Biochemist: The target is a DUF721 domain-containing protein from Schleiferiaceae.

Target sequence: MKRKNELSLGEVLQLLKKKYGWGDKMMEVAAKNAWYRILGPVAQNHTINISYERQTLTIHLNSSVLREELWMYKEKLIKAINEEIGQEEIVVKNIVLL

Starting antibody Fv: VH: EVQLVQSGAEVKKPGESLKISCKASGYISEFDLIGWVRQMPGKGLEWMGIIDPYYSDTRYSPSFQGQVTISADKSISTAYLQWSSLKASDTAMYYCARKNLFPRYFEYWGQGTLVTVSS VL: DIQMTQSPSSLSASVGDRVTITCQASQDIGIYVNWYQQKPGKAPKLLIYDASKLQTGVPSRFSGSGSGTDFTLTISSLQPEDIATYYCQQQLLFWKATFGQGTKVEIK

Modelled complex:
């Protein structure tokens, strides 16, 4: 049971986000986590490398078939990732599939 | 809860055209795909093809390419399966099924539409 | 195209028996296999997805296993309401599926 003046870790993180906005590291972690949550085993089995910079998520894939499939659905993938993150601001504006 | 409600049973003669429907009772999002599955009398399930209603992007099994037309009207949350000229071998139960784009399974199925083609 | 071969084509078992159905893919499909139950006169119903994950509302006596090319559906204690035909289905690609031939399960 929480005391009146105590905050959970989640509440502290929300207060920091409200006060300072998300830093690059928070956005990077959120974007990578969303990629793995949305694609599940597909992401686990086929992601060689994933990086995030300036609202661009770059994903190296070990499957050319998957790369073509995701390229066809690129705009839907971007939308799905941002919805999974659940922030008001857009975290991922572009995805690069290599 | 999503329901898929298919149009009623059809009795047709060879050479006639037919369009059957699959209506989703819930909201269809841009991440939804609608697939069609044939089951001939006493036989197993055969995947026919799938449509992305948002882009009208349709993909067919090779066995059904050119044999049927899959289409959709997203404004009424409805997908269609259509024949220009029915054959007796088209006699079967036809199911529609719904999946989200990235998950790899069909969660929701329609009740089926029995199509009978006989002289 | 990826072929899915189920065995057996049919089986008959007593209430309470452990039932095992196998499915073999013609190529490595990772874990991307699903299992469907179709009761007589009814539409198929999803039981297991991604080889081993139980769909909401499915009894825990159902389980799935396997990866690569060999997959198994197990019913730990067969019940009368489990009379049905069971299908494995590969979903290696987002849009493309292949079903096994089906396994009819009956009660002795």
């Amino acid at each position: 049971m929480k005391r009146k003046n105590e905050l959970s870790l989640g509440e502290v993180l929300q207060l920091l986000k409200k006060k300072y906005g998300w830093g690059d590291k928070m956005m990077e972690v959120a974007a990578k986590n969303a990629w793995y949550r949305i694609l599940g085993p597909v992401a686990q089995n086929h992601t060689i490398n994933i990086s995030y910079e300036r609202q661009t998520l770059t994903i190296h894939l070990n499957s050319s078939v998957l790369r073509e499939e995701l390229w066809m659905y690129k705009e839907k993938l971007i939308k799905a990732i941002n919805e999974e993150i659940g922030q008001e601001e857009i975290v991922v504006k572009n995805i690069v599939l290599l | 809860e999503v329901q898929l409600v298919q149009s009623g049973a059809e009795v047709k003669k060879p050479g006639e055209s037919l369009k059957i429907s699959c209506k989703a009772s819930g909201y269809i999002s841009e991440f939804d795909l609608i697939g069609w599955v044939r089951q001939m009398p006493g036989k197993g399930l055969e995947w026919m093809g799938i449509i992305d209603p948002y882009y009208s992007d349709t993909r067919y099994s090779p066995s059904f390419q050119g044999q049927v037309t899959i289409s959709a009207d997203k404004s009424i949350s409805t997908a269609y399966l259509q024949w220009s000229s029915l054959k007796a071998s088209d006699t079967a139960m036809y199911y529609c099924a719904r999946k989200n784009l990235f998950p790899r399974y069909f969660e929701y199925w329609g009740q089926g539409t029995l199509v009978t083609v006989s002289s | 195209d990826i072929q899915m071969t189920q065995s057996p084509s049919s089986l008959s078992a007593s209430v309470g028996d452990r039932v095992t159905i196998t499915c073999q893919a013609s190529q490595d499909i990772g874990i991307y296999v699903n299992w469907y139950q179709q009761k007589p006169g009814k539409a198929p119903k999803l039981l297991i997805y991604d080889a081993s994950k139980l769909q909401t509302g499915v009894p825990s006596r159902f389980s799935g296993s396997g990866s690569g090319t060999d997959f198994t559906l197990t019913i730990s204690s067969l019940q009368p309401e489990d009379i049905a035909t069971y299908y494995c289905q590969q979903q290696l690609l987002f849009w493309k599926a292949t079903f096994g031939q089906g396994t009819k399960v009956e009660i002795k």

Structural biologist: All structures and binding effects discussed here are predicted by computation, not measured in a laboratory.

Biochemist: Numbering sequentially along each chain, what happens with VH F31->S + VL Y32->E?

Structural biologist: VH F31, in CDR-H1, lies against the target's K76, K79 and A80, while VL Y32, in CDR-L1, touches its V42. The pair is computed to be unfavorable, and the variant cannot be placed reliably on the target. Trading aromatic rings for small or charged groups probably costs nonpolar contact, though either mutation could be responsible.

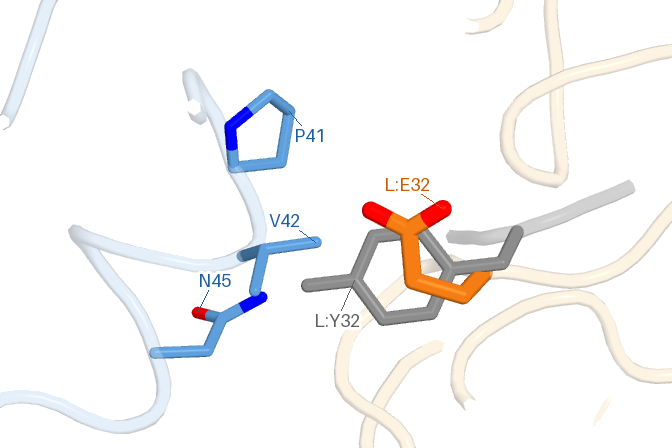
VL Y32->E near target P41, V42 and N45, with the old side chain gray, the new one orange and target residues blue. In every panel, a dashed line is a polar contact in that particular model; the text goes by what most predictions agree on, which may be fewer bonds.

Biochemist: What about VH F31->Y + VH Y54->D + VL F94->M?

Structural biologist: VH F31 has the contacts just described, and VH Y54, in CDR-H2, has no lasting ones. VL F94, in CDR-L3, touches target L39, L66, E69 and L70, with a backbone hydrogen bond to E69. This variant is expected to be a stronger binder and becomes the template, the design that later mutations build on.

VH Y31 hydrogen-bonds to target E83 and the backbone of A80, and VH D54 forms a salt bridge with target K76. VL M94 keeps only the interactions with E69, while VH Y55 and VL W95 gain contact with target Y73. The new polar pairings plausibly help, but no mutation can take sole credit.

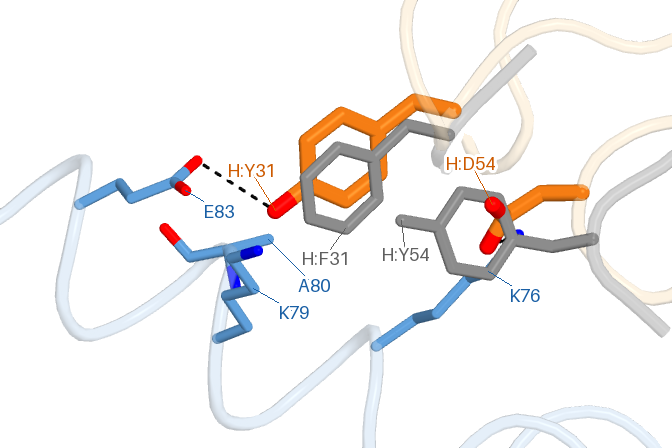
VH F31->Y and VH Y54->D with target K76, K79, A80 and E83.

Biochemist: How does VH P103->K fare?

Structural biologist: This CDR-H3 proline makes no persistent contact with the target. Replacing it is computed to be favorable, so the lysine joins the template. It hydrogen-bonds to the backbone of target I38, and VL M94 now reaches target L70. A long side chain ending in an amine can donate to a backbone carbonyl, which proline cannot, and that probably helps anchor the loop.

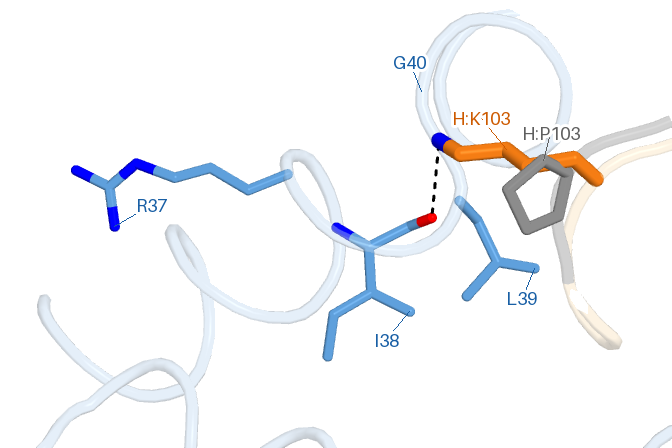
VH P103->K beside target R37, I38, L39 and G40.

Biochemist: And VL S52->N + VL W95->K?

Structural biologist: VL S52, in CDR-L2, stays clear of the target, whereas VL W95, in CDR-L3, rests against target Y73. We expect a stronger binder, and both mutations are carried forward. VL K95 hydrogen-bonds to Y73, while VL N52 still has no regular partner. That makes the lysine the likelier contributor, although its effect is not isolated.

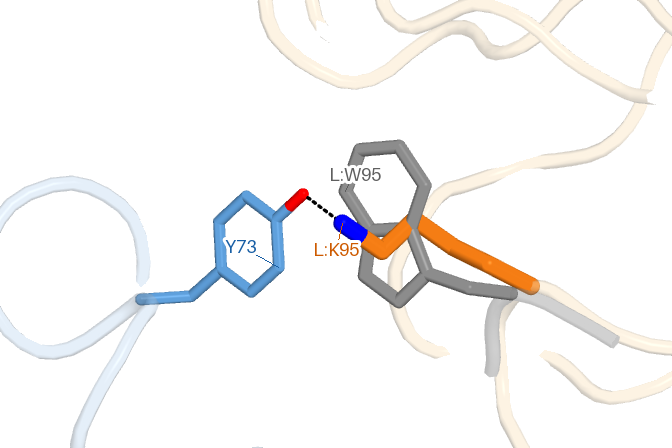
VL W95->K with target Y73.

Biochemist: What comes of VH Y55->D + VL G30->T?

Structural biologist: VH Y55, in CDR-H2, contacts target Y73 and K76, and VL G30, in CDR-L1, has no stable partner. The combination is computed to be favorable and becomes the template. VL T30 meets target H46, and VL M94 adds target Y73. VH D55 holds no lasting contact, however, and VH D54, L101 and R104 each lose some packing.

The contacts only partly explain the result. Threonine offers surface that glycine lacks, and the aspartate may suit the nearby target lysines at longer range.

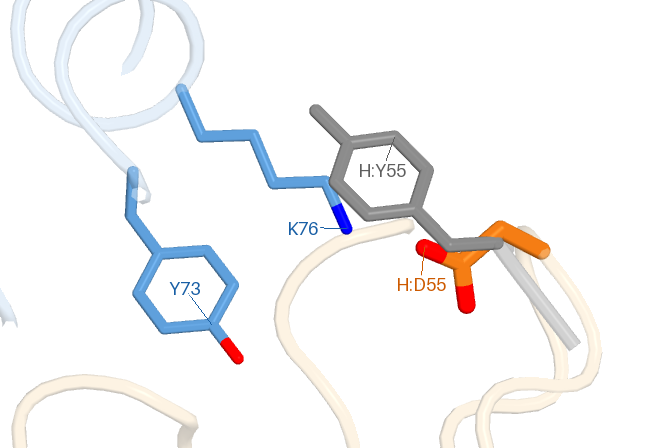
VH Y55->D with target Y73 and K76.

Biochemist: Take VL Q91->L + VL M94->G. What do those residues do?

Structural biologist: Both are in CDR-L3. VL Q91 does not engage the target, but VL M94 lies against target E69, L70 and Y73 and hydrogen-bonds to E69 through its backbone. The variant is expected to be a much weaker binder, so the template stands.

Glycine keeps the backbone bond but loses the side-chain packing, and VL L91 adds no contact. VL I31 also leaves target P41, and new contacts from VH L101 and VL L93 do not appear to compensate. Losing methionine's bulk and loosening the loop are likely causes, though the leucine could disturb the loop too.

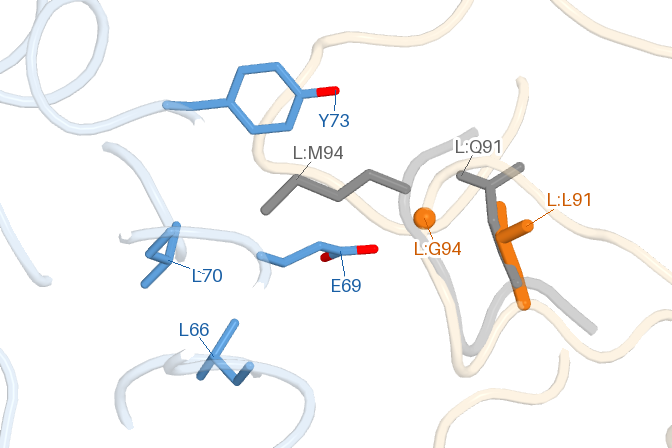
VL M94->G and VL Q91->L with target L66, E69, L70 and Y73.

Biochemist: What does VH Y31->R do?

Structural biologist: The tyrosine touches target K76, A80 and E83, hydrogen-bonding to E83 and the A80 backbone. The swap is computed to be roughly neutral, and tyrosine stays. Arginine still lies along K76 and A80 and forms a salt bridge with E83. Apparently either residue can supply both a surface against the helix and a polar tip for the glutamate.

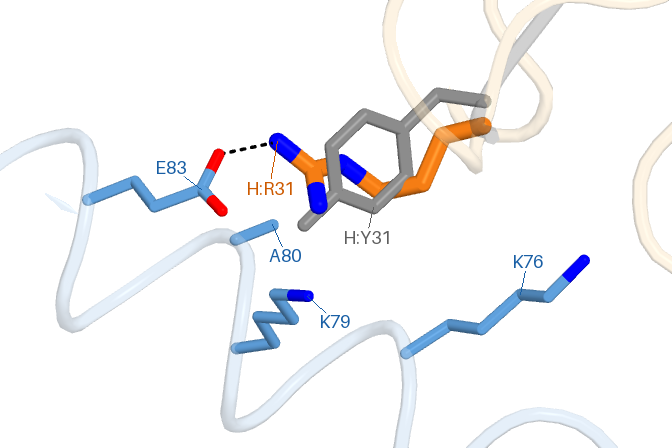
VH Y31->R with target K76, K79, A80 and E83.

Biochemist: And VH L101->P?

Structural biologist: That CDR-H3 leucine sits against target Y73. Here the expectation is a far weaker binder, and we keep the template. Proline still touches Y73, VH D52 gains a hydrogen bond to it, and VH D54 packs against target K76 again, while VL M94 loses target L70. These shifts hardly explain so large a drop. Proline may strain the loop by restricting its backbone.

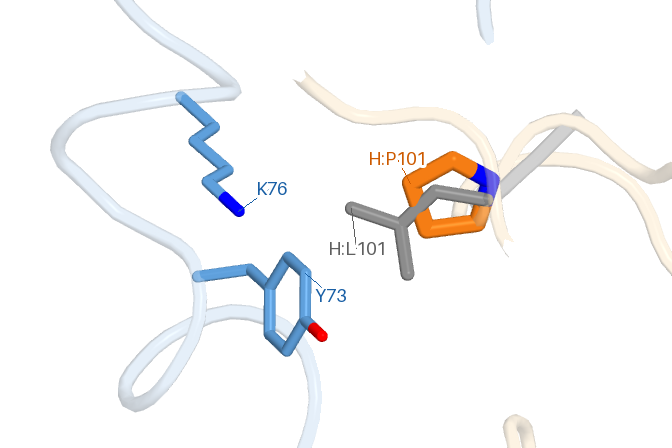
VH L101->P with target Y73 and K76.

Biochemist: How about VH Y31->F + VH F102->P?

Structural biologist: VH Y31 makes its hydrogen bonds to target A80 and E83. VH F102, in CDR-H3, nestles among target I38, L70, K76 and L77. Together the mutations are computed to be strongly unfavorable and are discarded. No dependable binding arrangement emerges. The starting design has phenylalanine at VH 31 and still docks, so I suspect mainly the proline, which removes a large ring from a mostly hydrophobic site.

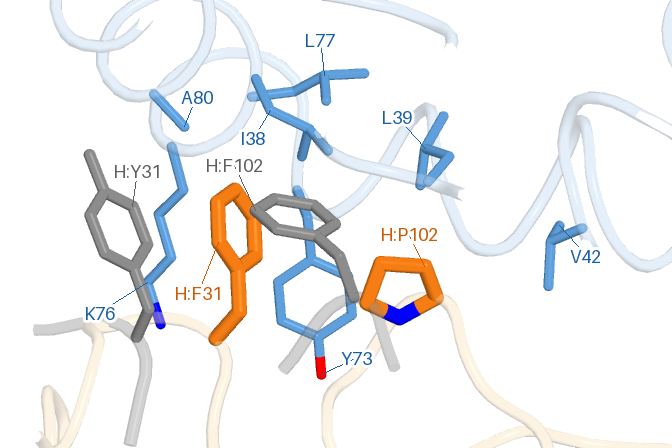
VH F102->P and VH Y31->F with target I38, L39, V42, Y73, K76, L77 and A80.

Biochemist: What is the prediction for VH L101->R + VL L93->I?

Structural biologist: VH L101 contacts target Y73, and VL L93, in CDR-L3, contacts target E69. A much weaker binder is expected, leaving the template unchanged. The arginine keeps Y73 but brings positive charge close to target K76, whose salt bridge with VH D52 gives way to one with VH E30. VL I93 only grazes target V65 and E69. Charge repulsion and the poorer fit of isoleucine may both contribute.

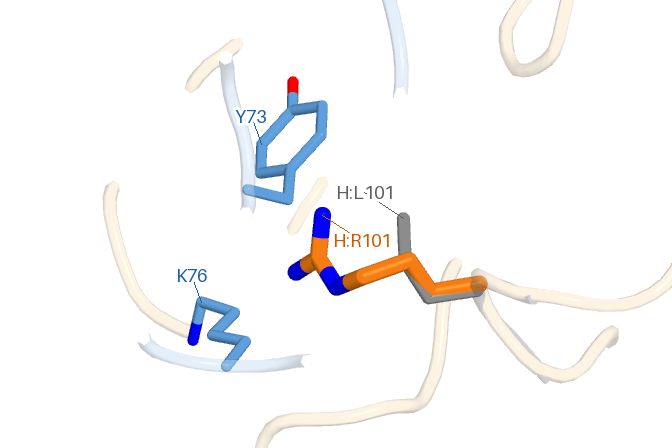
VH L101->R with target Y73 and K76.

Biochemist: What happens with VH E30->F?

Structural biologist: This CDR-H1 glutamate forms a salt bridge with target K79 and a backbone hydrogen bond to target K76, but also sits near the like-charged target E83. Computed binding is essentially unchanged, so glutamate remains. Phenylalanine keeps the backbone bond and spreads over K76, K79, A80 and E83, while VH Y31 loses its hydrogen bonds. Extra packing and relief from repulsion seem to balance the lost polar interactions.

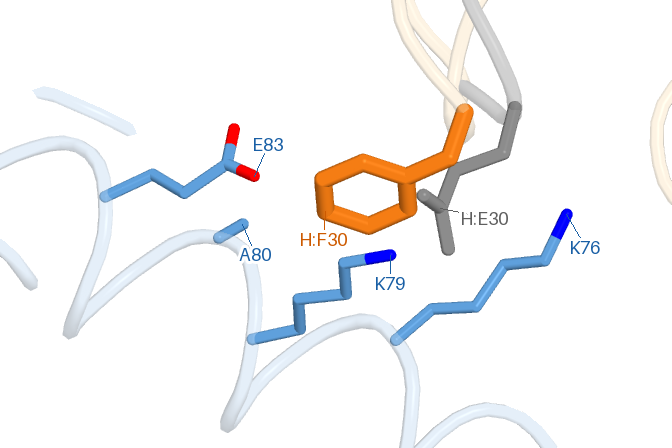
VH E30->F with target K76, K79, A80 and E83.

Biochemist: And VH L101->M + VL K53->D?

Structural biologist: VH L101 rests on target Y73, and VL K53, in CDR-L2, on target P41. This pair is computed to be unfavorable and is not kept. Methionine reaches both Y73 and target K76, and VH R104 regains target V42, but the aspartate scarcely meets P41. The contacts give no clear explanation. A carboxylate may be poorly suited beside that nonpolar ring, or flexible methionine may support CDR-H3 less well.

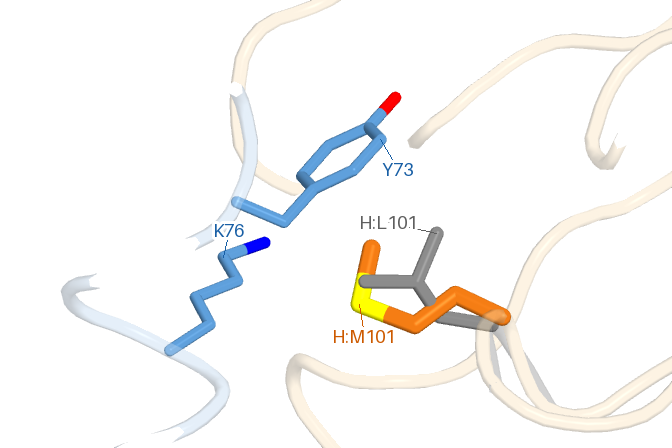
VH L101->M with target Y73 and K76.

Biochemist: Where does VH F102->I + VL K95->P lead?

Structural biologist: VH F102 occupies the site formed by target I38, L70, K76 and L77, and VL K95 lies against target Y73 and hydrogen-bonds to it. The variant is expected to be a far weaker binder, so the template holds. Its position on the target is too uncertain to assign contacts. Isoleucine may not fill the space of a phenyl ring, and proline cannot donate lysine's hydrogen bond. Either loss could matter.

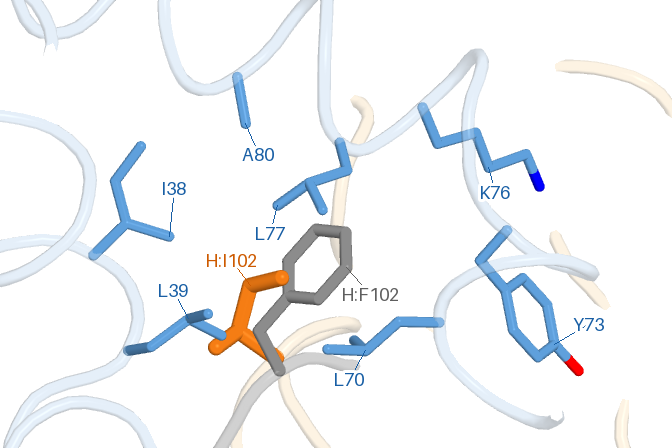
VH F102->I with target I38, L39, L70, Y73, K76, L77 and A80.

Biochemist: What about VH Y31->L + VL I31->V?

Structural biologist: VH Y31 spans target K76, A80 and E83, and VL I31, in CDR-L1, touches target P41 and N45. The computed effect is highly unfavorable, and neither mutation is adopted. Leucine retains only A80, valine just brushes N45, and VL D50 loses P41. Unlike tyrosine or arginine, leucine has no polar tip for E83. Both chains give up contact, so they may share the cost.

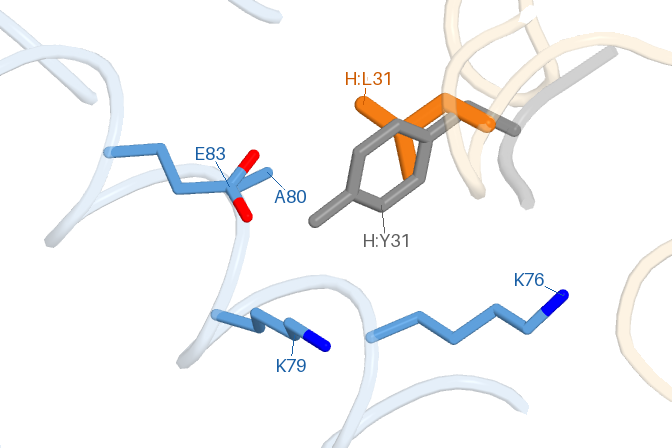
VH Y31->L with target K76, K79, A80 and E83.

Biochemist: How does VL K53->N + VL L92->D turn out?

Structural biologist: VL K53 contacts target P41, while VL L92, in CDR-L3, only skims target E69. We expect a weaker binder and retain the template. Asparagine keeps P41, and VL Y49 gains it as VL I31 loses it. VL D92 finds no partner, and VL M94 loses both target L70 and its backbone bond to E69. An aspartate near that glutamate may displace CDR-L3, though the asparagine cannot be excluded as a cause.

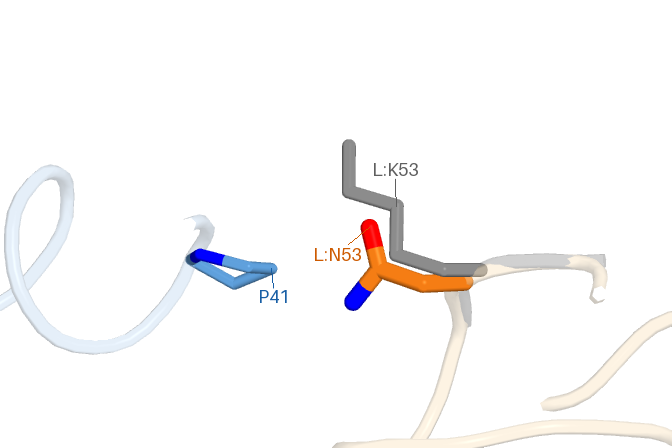
VL K53->N with target P41.

Biochemist: And VL K53->S?

Structural biologist: Again the lysine starts against target P41. This mutation is computed to be favorable and enters the template. Serine makes only glancing contact, while the framework residue VL Y49 settles against P41. A smaller side chain may make room for that ring, or losing the positive charge may help. Neither guarantees a gain, since aspartate and asparagine here both appear in unfavorable pairs.

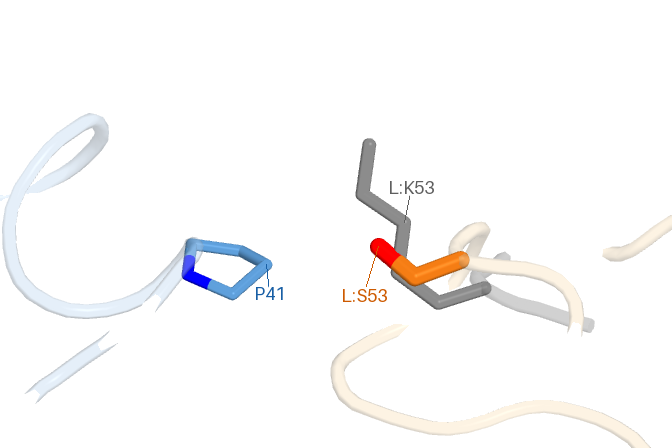
VL K53->S with target P41.

Biochemist: Which design comes out best overall?

Structural biologist: That last template, which is expected to be a much stronger binder than the start and has a confidently predicted interface. It carries VH F31->Y + Y54->D + Y55->D + P103->K and VL G30->T + S52->N + K53->S + F94->M + W95->K.

Final sequences: VH: EVQLVQSGAEVKKPGESLKISCKASGYISEYDLIGWVRQMPGKGLEWMGIIDPDDSDTRYSPSFQGQVTISADKSISTAYLQWSSLKASDTAMYYCARKNLFKRYFEYWGQGTLVTVSS VL: DIQMTQSPSSLSASVGDRVTITCQASQDITIYVNWYQQKPGKAPKLLIYDANSLQTGVPSRFSGSGSGTDFTLTISSLQPEDIATYYCQQQLLMKKATFGQGTKVEIK

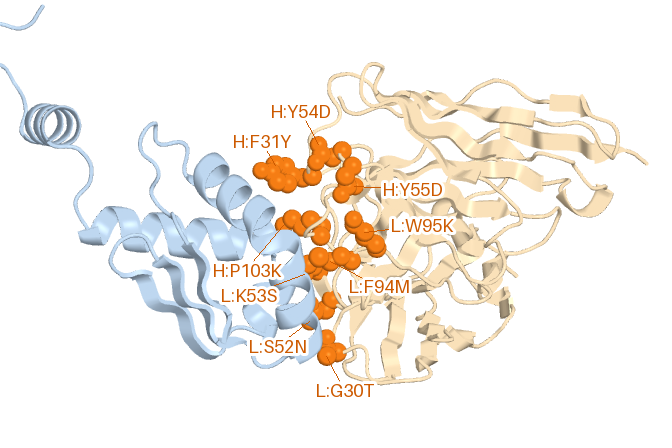
The whole final complex, with the target pale blue, the binder pale orange and side chains that differ from the start as orange spheres.

Biochemist: So what does this target want from a binder?

Structural biologist: The predictions favor a hydrophobic center with matched polar groups around it. The aromatic VH F102 sits among target I38, L70, Y73 and L77, supported by VH L101 and VL M94. Acidic VH D52 and D54 pair with target K76. VH 31 suits a long residue with a polar tip for target E83, either tyrosine or arginine, while VH 30 accepts glutamate or phenylalanine.

Lysine at VH 103 donates to the backbone of target R37 and I38, lysine at VL 95 bonds to target Y73, and VH R104 pairs with target E69. VL T30, I31, Y32 and Y49 cover the helix bearing target P41, V42, N45 and H46, with a small serine favored at VL 53.

The predictions argue against proline at VH 101. With less certainty, because the mutations come in pairs, they also disfavor shrinking VH F102 or VL M94, putting serine or leucine at VH 31, and placing positive charge beside target K76 or negative charge beside target E69.